# Fitting an antibody to a bacterial acyl carrier protein

This site on a bacterial acyl carrier protein poses a mixed chemical problem. Hydrophobic side chains sit among acidic and basic ones, so a binder must cover the greasy surface without stranding charges away from water.

The target sequence: MTEEMIRKVLERNGRLLTPATELAADADLYRAGLSSQASVSVMLALEESFDIEFPDQLLRKSTFASIDAIRAALTELGVE

The starting antibody Fv: VH: EVQLVQSGAEVKKPGASVKVSCKASGYTSDDYLMHWVRQAPGQGLEWIGGIIVWADYIFYRRKFQGRVTMTADTSTSTVYMELSSLRSEDTAVYYCARDDLPEEYSLAYWGQGTLVTVSS VL: DVQVTQSPSSLSASVGDRVTITCRSSQSPSGKAGDWELSWYLHKPGKAPQLLIYETSKRASGVPDRFSGSGSGTDFTLTISSLQPEDFATYYCQQESIRNRTFGQGTKVEIK

Backbone model:
């Protein structure tokens, strides 16, 4: 459920070269085409979708490197 | 080990712009946030805003809306803050500052400060 | 808007004194991750500010153990257990949240 929502956000905002539904959870999103500009859009959409605000320590490039990394950050923020 | 070295003092007239640089050394990754803080003569510290360096995404206090921009050049590990439409009350020492990710969440490293004087 | 008020605005003390500075935020932090944090900074004329305390009570690297922070809710305290000559400075608390930071107005500590 959380992963499904992450994939929806990536599909709508990530402008990825591969459909988000086809990416492995550990696939490198930057190699899949996630740009700096798209990563901001993904960040903001995640905040809206999960009703959270990323703290400074999670506004790192590595946080958005894979679906698994995003899920781990959301879990740290209390999203299940 | 992180050192932040800022550009030199500036004297500007009202209505002009100023661009202050902040070069990082010791840790050259673009995986950090850079903040800007100023202190006007006789005043306390005032946070201006910051930039997510790797994403080139800025955030700032509302009072600076329309007057502040920030950019990063990751190839030189340098962040810039530009303040436009300068007024005499913008006279201040301007500091860049950043956290020490992943170990500290507050402004652990500070530049030496850049005096900007706005006078007619 | 979050307001952060320090007390006192200034004080004079002797070497060896216990000094206490308080900081009150208009907004209490929640228990959720991603809420705001409270930190303390030392600032001397002509020098860059120096981080002393982060996350309310954690000392930054290299900060002597005479500096301690505490607090809960909206009320926070910086304590210097035995004031030293090098502690002459202005002290600032800072409330920080995601993409927003507010400094208190400062407390000037003067050594007699």
């Amino acid at each position: 459920m959380t992963e499904e929502m992450i994939r929806k956000v990536l599909e709508r905002n990530g402008r990825l070269l591969t459909p988000a539904t086809e990416l492995a959870a550990d696939a490198d999103l930057y190699r899949a085409g996630l740009s700096s500009q798209a990563s901001v859009s993904v960040m903001l959409a995640l905040e809206e979708s999960f009703d959270i605000e990323f703290p400074d320590q999670l506004l790192r490039k590595s946080t958005f490197a894979s679906i698994d990394a995003i899920r781990a950050a959301l879990t740290e923020l209390g999203v299940e | 080990e992180v050192q932040l070295v800022q550009s030199g003092a500036e004297v500007k007239k009202p209505g002009a712009s100023v661009k202050v640089s902040c070069k990082a050394s010791g840790y050259t990754s673009d995986d950090y946030l850079m903040h800007w803080v100023r202190q006007a003569p006789g005043q306390g510290l005032e946070w201006i805003g910051g930039i997510i360096v790797w994403a080139d995404y800025i955030f700032y206090r509302r009072k600076f809306q329309g007057r502040v921009t920030m950019t990063a050049d990751t190839s030189t590990s340098t962040v810039y803050m530009e303040l436009s439409s300068l007024r005499s009350e913008d006279t201040a020492v301007y500091y860049c500052a950043r956290d020490d990710l992943p170990e500290e969440y507050s402004l652990a490293y500070w530049g030496q400060g850049t005096l900007v004087t706005v006078s007619s | 808007d979050v307001q952060v008020t320090q007390s006192p605005s200034s004080l004079s003390a002797s070497v060896g004194d216990r000094v206490t500075i308080t900081c009150r935020s208009s907004q209490s932090p929640s228990g959720k991750a991603g809420d705001w944090e409270l930190s303390w900074y030392l600032h001397k004329p002509g020098k860059a500010p120096q981080l002393l305390i982060y996350e309310t009570s954690k000392r930054a690297s290299g900060v002597p153990d005479r500096f301690s922070g505490s607090g809960s809710g909206t009320d926070f305290t910086l304590t210097i257990s035995s004031l030293q000559p090098e502690d002459f400075a202005t002290y600032y608390c800072q409330q920080e949240s995601i993409r927003n930071r507010t400094f208190g107005q400062g407390t000037k500590v003067e050594i007699k």

HC and LC mark the antibody's heavy and light chains, each numbered sequentially. All structures and binding outcomes here are computed, not measured. Each mutant is made from, and compared with, the working design, meaning the best so far.

## Mutant 1

Following HC Glu104 to Pro and LC Ala33 to Phe, this binder is predicted to bind about as strongly as before. The pose changes. In CDR-H3, the proline meets target Tyr30 and Ser36, where glutamate had no lasting partner. In CDR-L1, the phenylalanine trades alanine's contact with target Leu77 for Leu58, Ala72, Ala73 and Glu76. The added contacts bring no net gain, so the starting design stays.

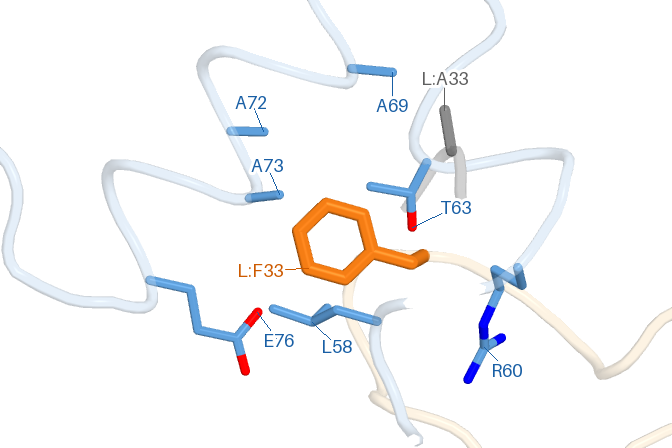
LC Ala33 (gray) to Phe (orange) near target Leu58, Ala72, Ala73 and Glu76 (blue), with the old binder laid onto the new pose. Only one of the repeated predictions is pictured each time, with dashes for its possible hydrogen bonds; a bond that most other predictions lack is treated as absent in the text.

## Mutant 2

HC Asp31 to Arg and HC Tyr57 to Phe make predicted binding far worse, and no reliable pose emerges. Asp31, in CDR-H1, lay against target Arg60 and Lys61 and hydrogen-bonded to the lysine's backbone, so an arginine there plausibly meets repulsion. Tyr57, in CDR-H2, covered target Val40 and Met43, and losing its hydroxyl may also matter.

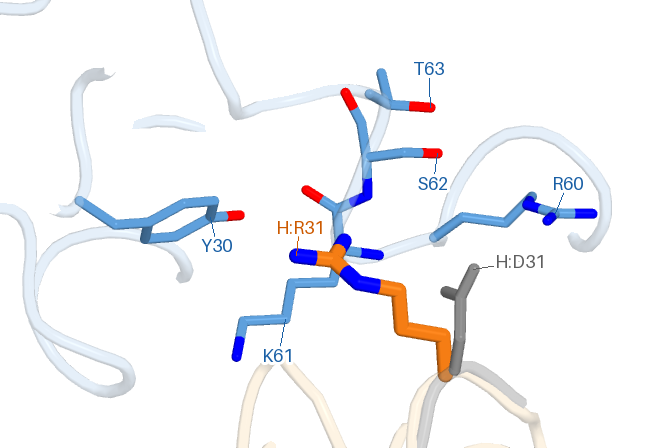
HC Asp31 to Arg near target Arg60 and Lys61, laid onto the earlier pose.

## Mutant 3

Following HC Ala55 to Ser and LC Pro29 to Leu, the target is expected to be bound less well than by the working design. The new pose is uncertain. Ala55 only grazed target Ser36 and Val40, and Pro29 had no stable contact, so lost contacts explain little. Removing the proline might loosen CDR-L1.

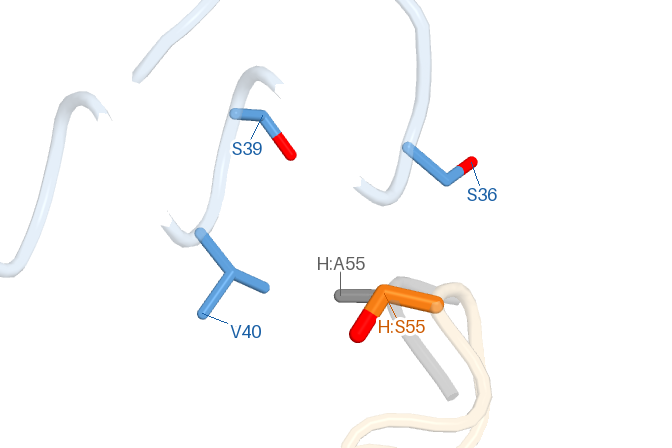
HC Ala55 to Ser beside target Ser36, Ser39 and Val40.

## Mutant 4

With HC Asp31 to Trp and HC Leu33 to Arg, the binder is predicted to bind far more weakly. It cannot be placed with confidence. Tryptophan removes the acid beside target Arg60 and Lys61, while arginine puts a charge where leucine rested on target Asp56 and Leu59. Either could spoil the fit of CDR-H1.

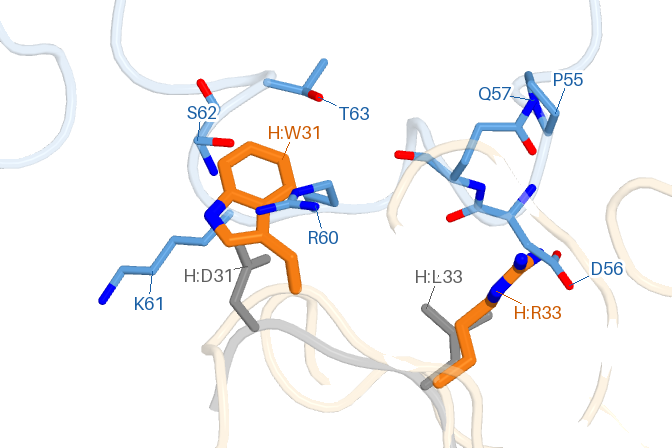
HC Asp31 to Trp and Leu33 to Arg near target Asp56, Arg60 and Lys61, laid onto the earlier pose.

## Mutant 5

HC Ile52 to Leu and HC Tyr105 to Ser make little difference to predicted binding. Leucine settles against target Leu59, which isoleucine only brushed, but HC Trp54 loses its own packing there, perhaps an even trade. Serine, like the tyrosine, just reaches target Gln57. Neither mutation is kept.

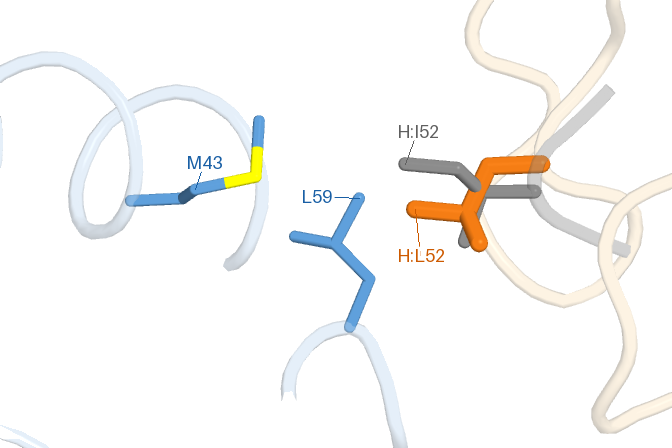
HC Ile52 to Leu beside target Met43 and Leu59.

## Mutant 6

Following HC Leu33 to Ile and LC Ser97 to Gln, the target is expected to be bound far better than by the working design. The contacts do not explain why. Isoleucine touches target Asp56 and Leu59 as leucine did, and neither residue at LC 97 holds a contact. Isoleucine's branching near the backbone might steady CDR-H1, but the two effects cannot be separated. Both mutations carry forward.

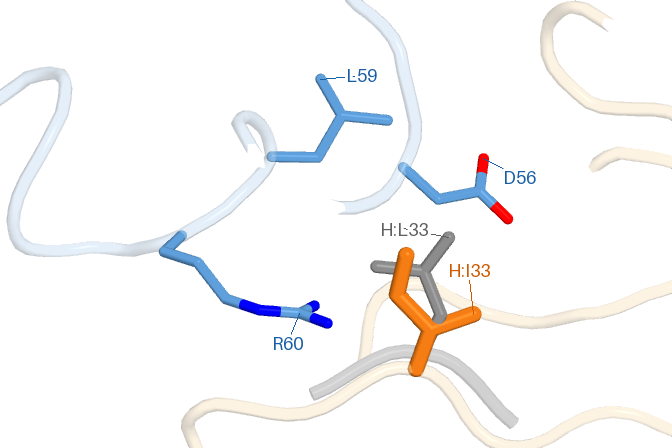
HC Leu33 to Ile beside target Asp56, Leu59 and Arg60.

## Mutant 7

After HC Ile52 to Val and LC Ala33 to Phe, the binder is predicted to bind more strongly. Valine keeps the contact with target Leu59. Where alanine skimmed target Glu53 and Leu77, phenylalanine lies against Pro55, Gln57, Leu58 and Glu76. Burying the ring may help, although the same mutation brought no net gain in mutant 1, with another partner and pose.

Elsewhere, HC Tyr57 regains target Met43, and LC Arg99 adds a backbone hydrogen bond to target Asp56. HC Ile33 loses target Leu59, and salt bridges from LC Lys32 to target Asp51 and LC Arg101 to target Asp56 disappear. Both mutations join the working design.

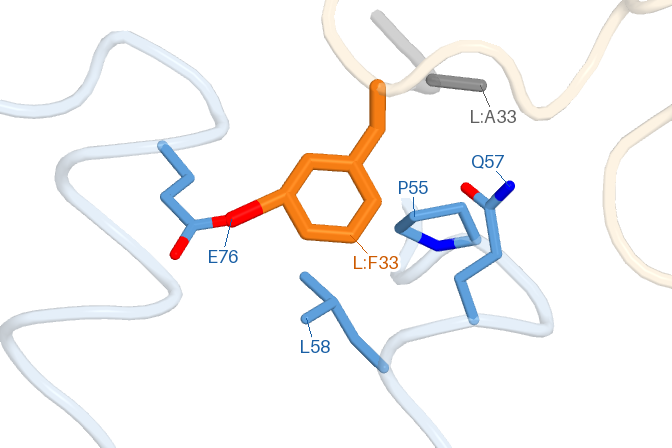
LC Ala33 to Phe among target Pro55, Gln57, Leu58 and Glu76, overlaid in the new pose.

## Mutant 8

HC Ala55 to Ser and LC Glu96 to Asn make modelled binding far worse. Locally both look attractive: serine hydrogen-bonds to target Ser41, and asparagine removes a negative charge near target Asp56. But the antibody adopts a different pose, which may sacrifice more than those changes offer.

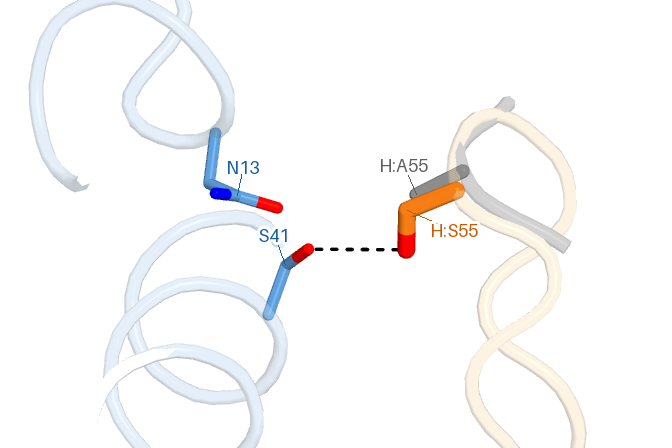
HC Ala55 to Ser near target Asn13 and Ser41, overlaid in the new pose.

## Mutant 9

Following HC Glu104 to Pro and HC Ala108 to Asp, the target is expected to be held far less well than by the working design. Neither original residue had a lasting contact. Proline now grazes target Ser36, and aspartate finds no partner. The pose shifts, suggesting an indirect effect through the shape of CDR-H3.

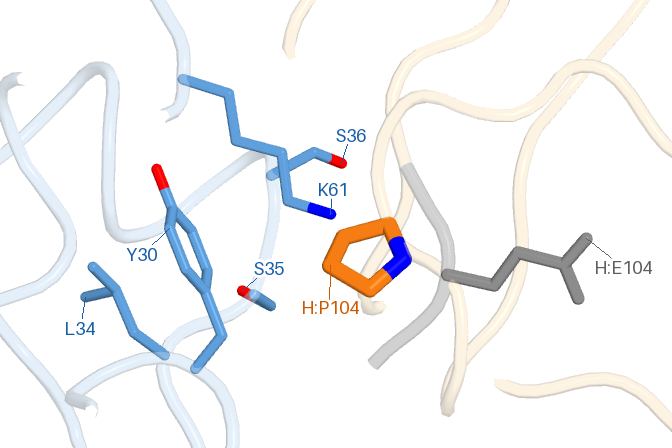
HC Glu104 to Pro near target Tyr30 and Ser36, overlaid in the new pose.

## Mutant 10

With HC Asp56 to Gly and HC Tyr105 to Val, the binder is predicted to bind far more weakly. Valine loses the packing that tyrosine now makes with target Gln57, and the pose changes. HC 56 has no stable contact either way, though glycine could make CDR-H2 too flexible.

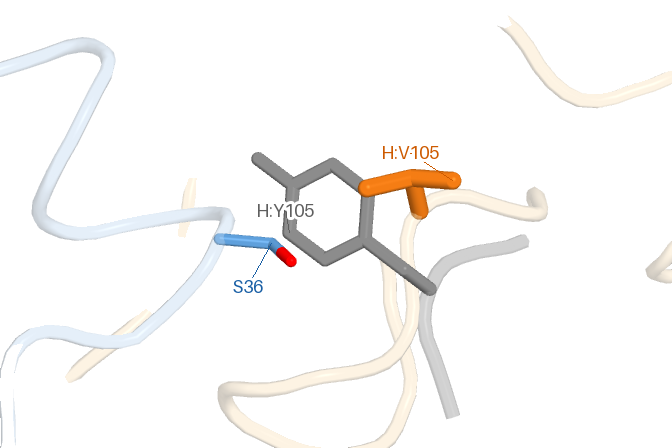
HC Tyr105 to Val near target Ser36, overlaid in the new pose.

## Mutant 11

HC Trp54 to Glu and LC Arg99 to His make computed binding far worse. Tryptophan nestled against target Ser39, Leu59, Arg60, Lys61 and Phe64, hydrogen-bonding to the Leu59 backbone and, through its own backbone, to Ser36. In a new pose, glutamate merely brushes target Arg15 and Gln37. Histidine still touches target Leu59 but loses arginine's salt bridge to Glu47 and backbone hydrogen bond to Asp56. Both losses probably count.

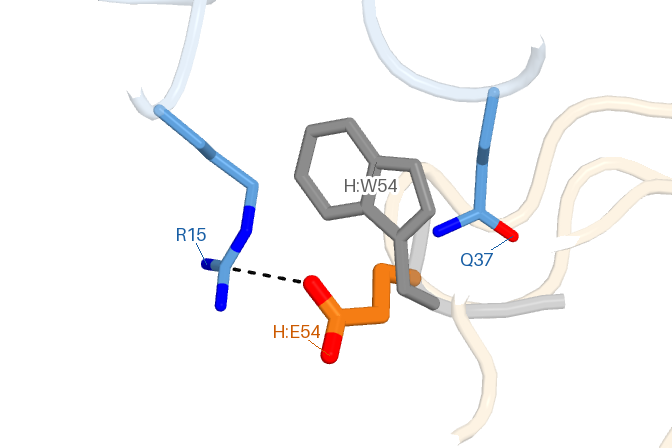
HC Trp54 to Glu near target Arg15 and Gln37, overlaid in the new pose.

## Mutant 12

Following HC Pro102 to Thr and HC Tyr105 to Glu, the target is expected to be bound far worse than by the working design. Proline rested on target Arg60 and tyrosine on Gln57, and neither replacement keeps a contact. The rings may supply both packing surface and loop shape.

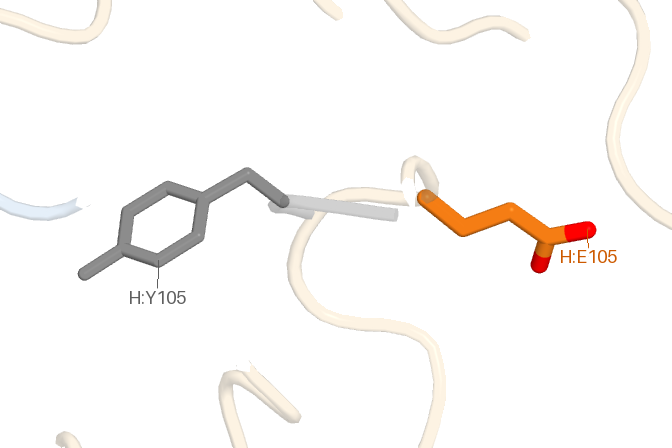
HC Tyr105 to Glu, overlaid in the new pose, with no target residue close enough to draw.

## Mutant 13

After LC Phe33 to Arg and LC Ile98 to Trp, the binder is predicted to bind about as strongly as before. Arginine exchanges the ring's broad packing for a salt bridge with target Glu76, while tryptophan keeps target Glu53 but loses Pro55. Hydrogen bonds to target Asp56 now come from HC His35 and LC Glu96 instead of LC Arg99. HC Ile33 regains target Leu59, and HC Asp31 loses target Arg60. The changes seem to balance, and the working design stays.

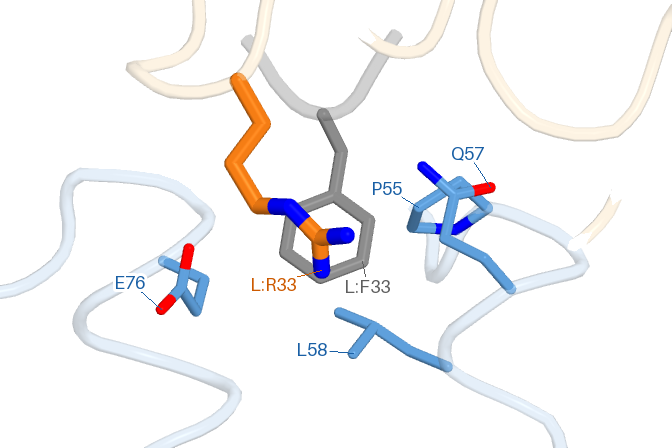
LC Phe33 to Arg beside target Pro55, Gln57, Leu58 and Glu76.

## Mutant 14

HC Trp54 to Glu and LC Phe33 to His make predicted binding far worse. In a different pose, glutamate forms a salt bridge with target Arg15 and hydrogen bonds with Gln37, while histidine touches target Ala72 and hydrogen-bonds to Glu76. These polar links apparently cannot replace the lost aromatic packing.

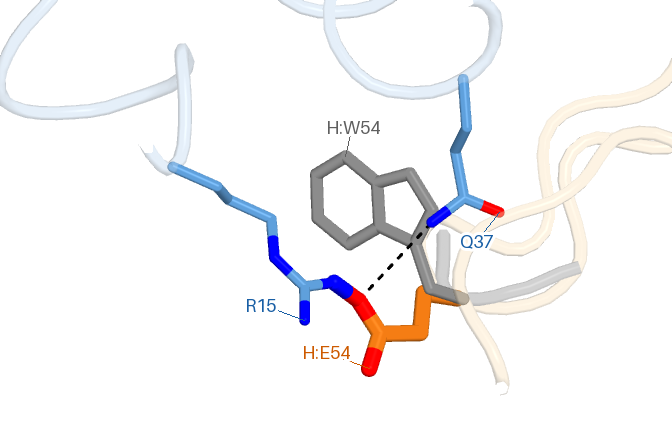
HC Trp54 to Glu beside target Arg15 and Gln37, overlaid in the new pose.

## Mutant 15

Following HC Ala55 to Val and HC Tyr57 to Phe, the target is expected to be held far more weakly than by the working design. Valine presses on target Ser36 and Val40, which alanine only grazed, and phenylalanine keeps Val40 and Met43. Yet the pose shifts and HC Trp54 loses its packing against target Leu59. Crowding from valine or the missing hydroxyl could be responsible.

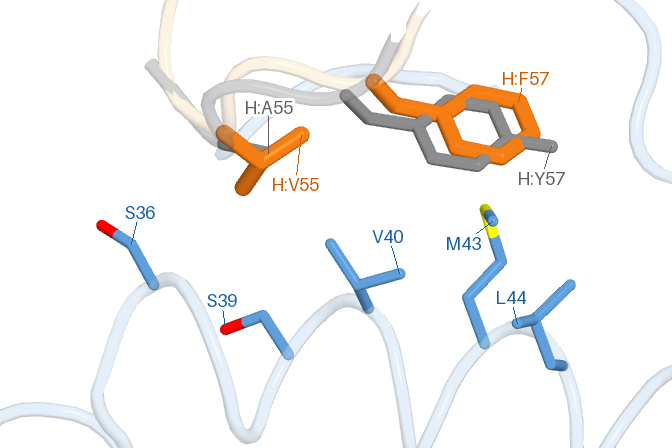
HC Ala55 to Val and Tyr57 to Phe beside target Ser36, Val40 and Met43.

## Mutant 16

With HC Asp30 to Ser and HC Tyr57 to Asn, the binder is predicted to bind far more weakly, and its placement is unreliable. Serine lacks the charge for aspartate's salt bridge to target Lys61. Small, polar asparagine is probably a poor cover for hydrophobic target Val40 and Met43.

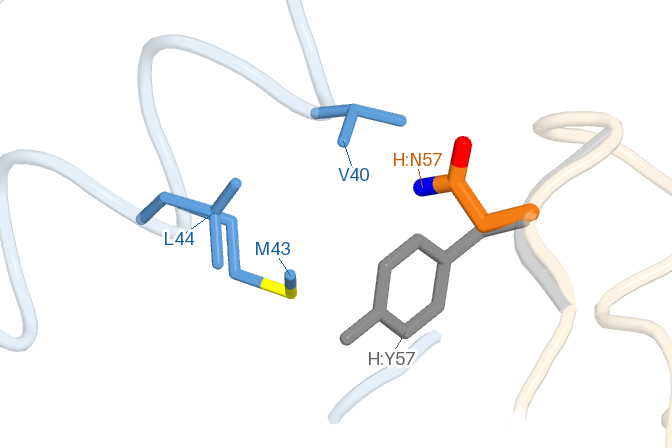
HC Tyr57 to Asn near target Val40, Met43 and Leu44, laid onto the earlier pose.

## Mutant 17

HC Asp31 to Ser and HC Tyr105 to Asn make modelled binding far worse. Asparagine keeps the contact with target Gln57, but serine loses Arg60 and hardly reaches Lys61. The pose shifts, and HC Asp30 loses its salt bridge to that lysine too. This points toward CDR-H1, without clearing the other mutation.

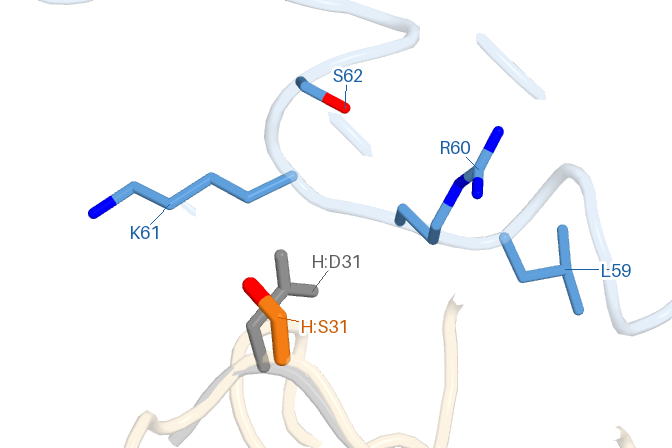
HC Asp31 to Ser beside target Arg60 and Lys61.

## What this target wants

The best design is mutant 7, which carries HC Leu33 to Ile, HC Ile52 to Val, LC Ala33 to Phe and LC Ser97 to Gln. It is predicted to bind far better than the start, with a confidently modelled interface.

Its sequence: VH: EVQLVQSGAEVKKPGASVKVSCKASGYTSDDYIMHWVRQAPGQGLEWIGGIVVWADYIFYRRKFQGRVTMTADTSTSTVYMELSSLRSEDTAVYYCARDDLPEEYSLAYWGQGTLVTVSS VL: DVQVTQSPSSLSASVGDRVTITCRSSQSPSGKFGDWELSWYLHKPGKAPQLLIYETSKRASGVPDRFSGSGSGTDFTLTISSLQPEDFATYYCQQEQIRNRTFGQGTKVEIK

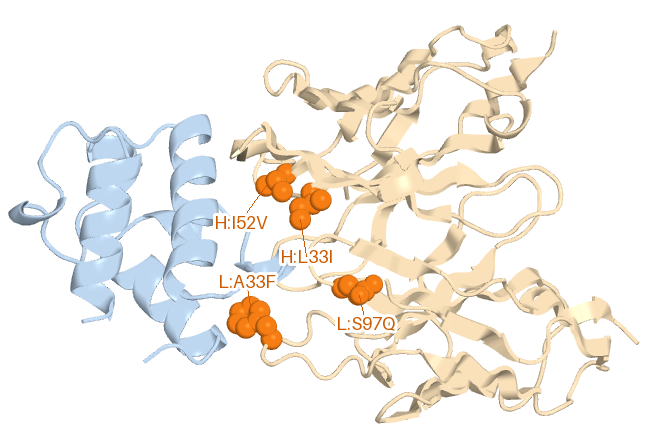
The final complex, with the target pale blue, the binder pale orange and side chains changed from the start as orange spheres.

The predictions favor an aromatic center in CDR-H2, with HC Trp54 against target Leu59 and Phe64 and HC Tyr57 over Val40 and Met43. Around it they favor aliphatic side chains at HC 33 and 52, and a small alanine at HC 55. HC Pro102 and Tyr105 add packing on target Arg60 and Gln57, though serine at HC 105 is tolerated in an earlier background.

They also favor matched charges: HC Asp30 and Asp31 by target Lys61 and Arg60, and LC Arg99 by target Glu47. LC 33 allows more freedom, taking either a packing phenylalanine or, alongside LC Trp98, an arginine paired with target Glu76.

Because the mutations come in pairs, individual roles remain inferences. Still, the predictions argue against removing the CDR-H1 acids, putting an acid in place of HC Trp54, replacing HC Tyr57 or enlarging HC Ala55. They favor preserving this core fit over adding a new hydrogen bond or salt bridge at its expense.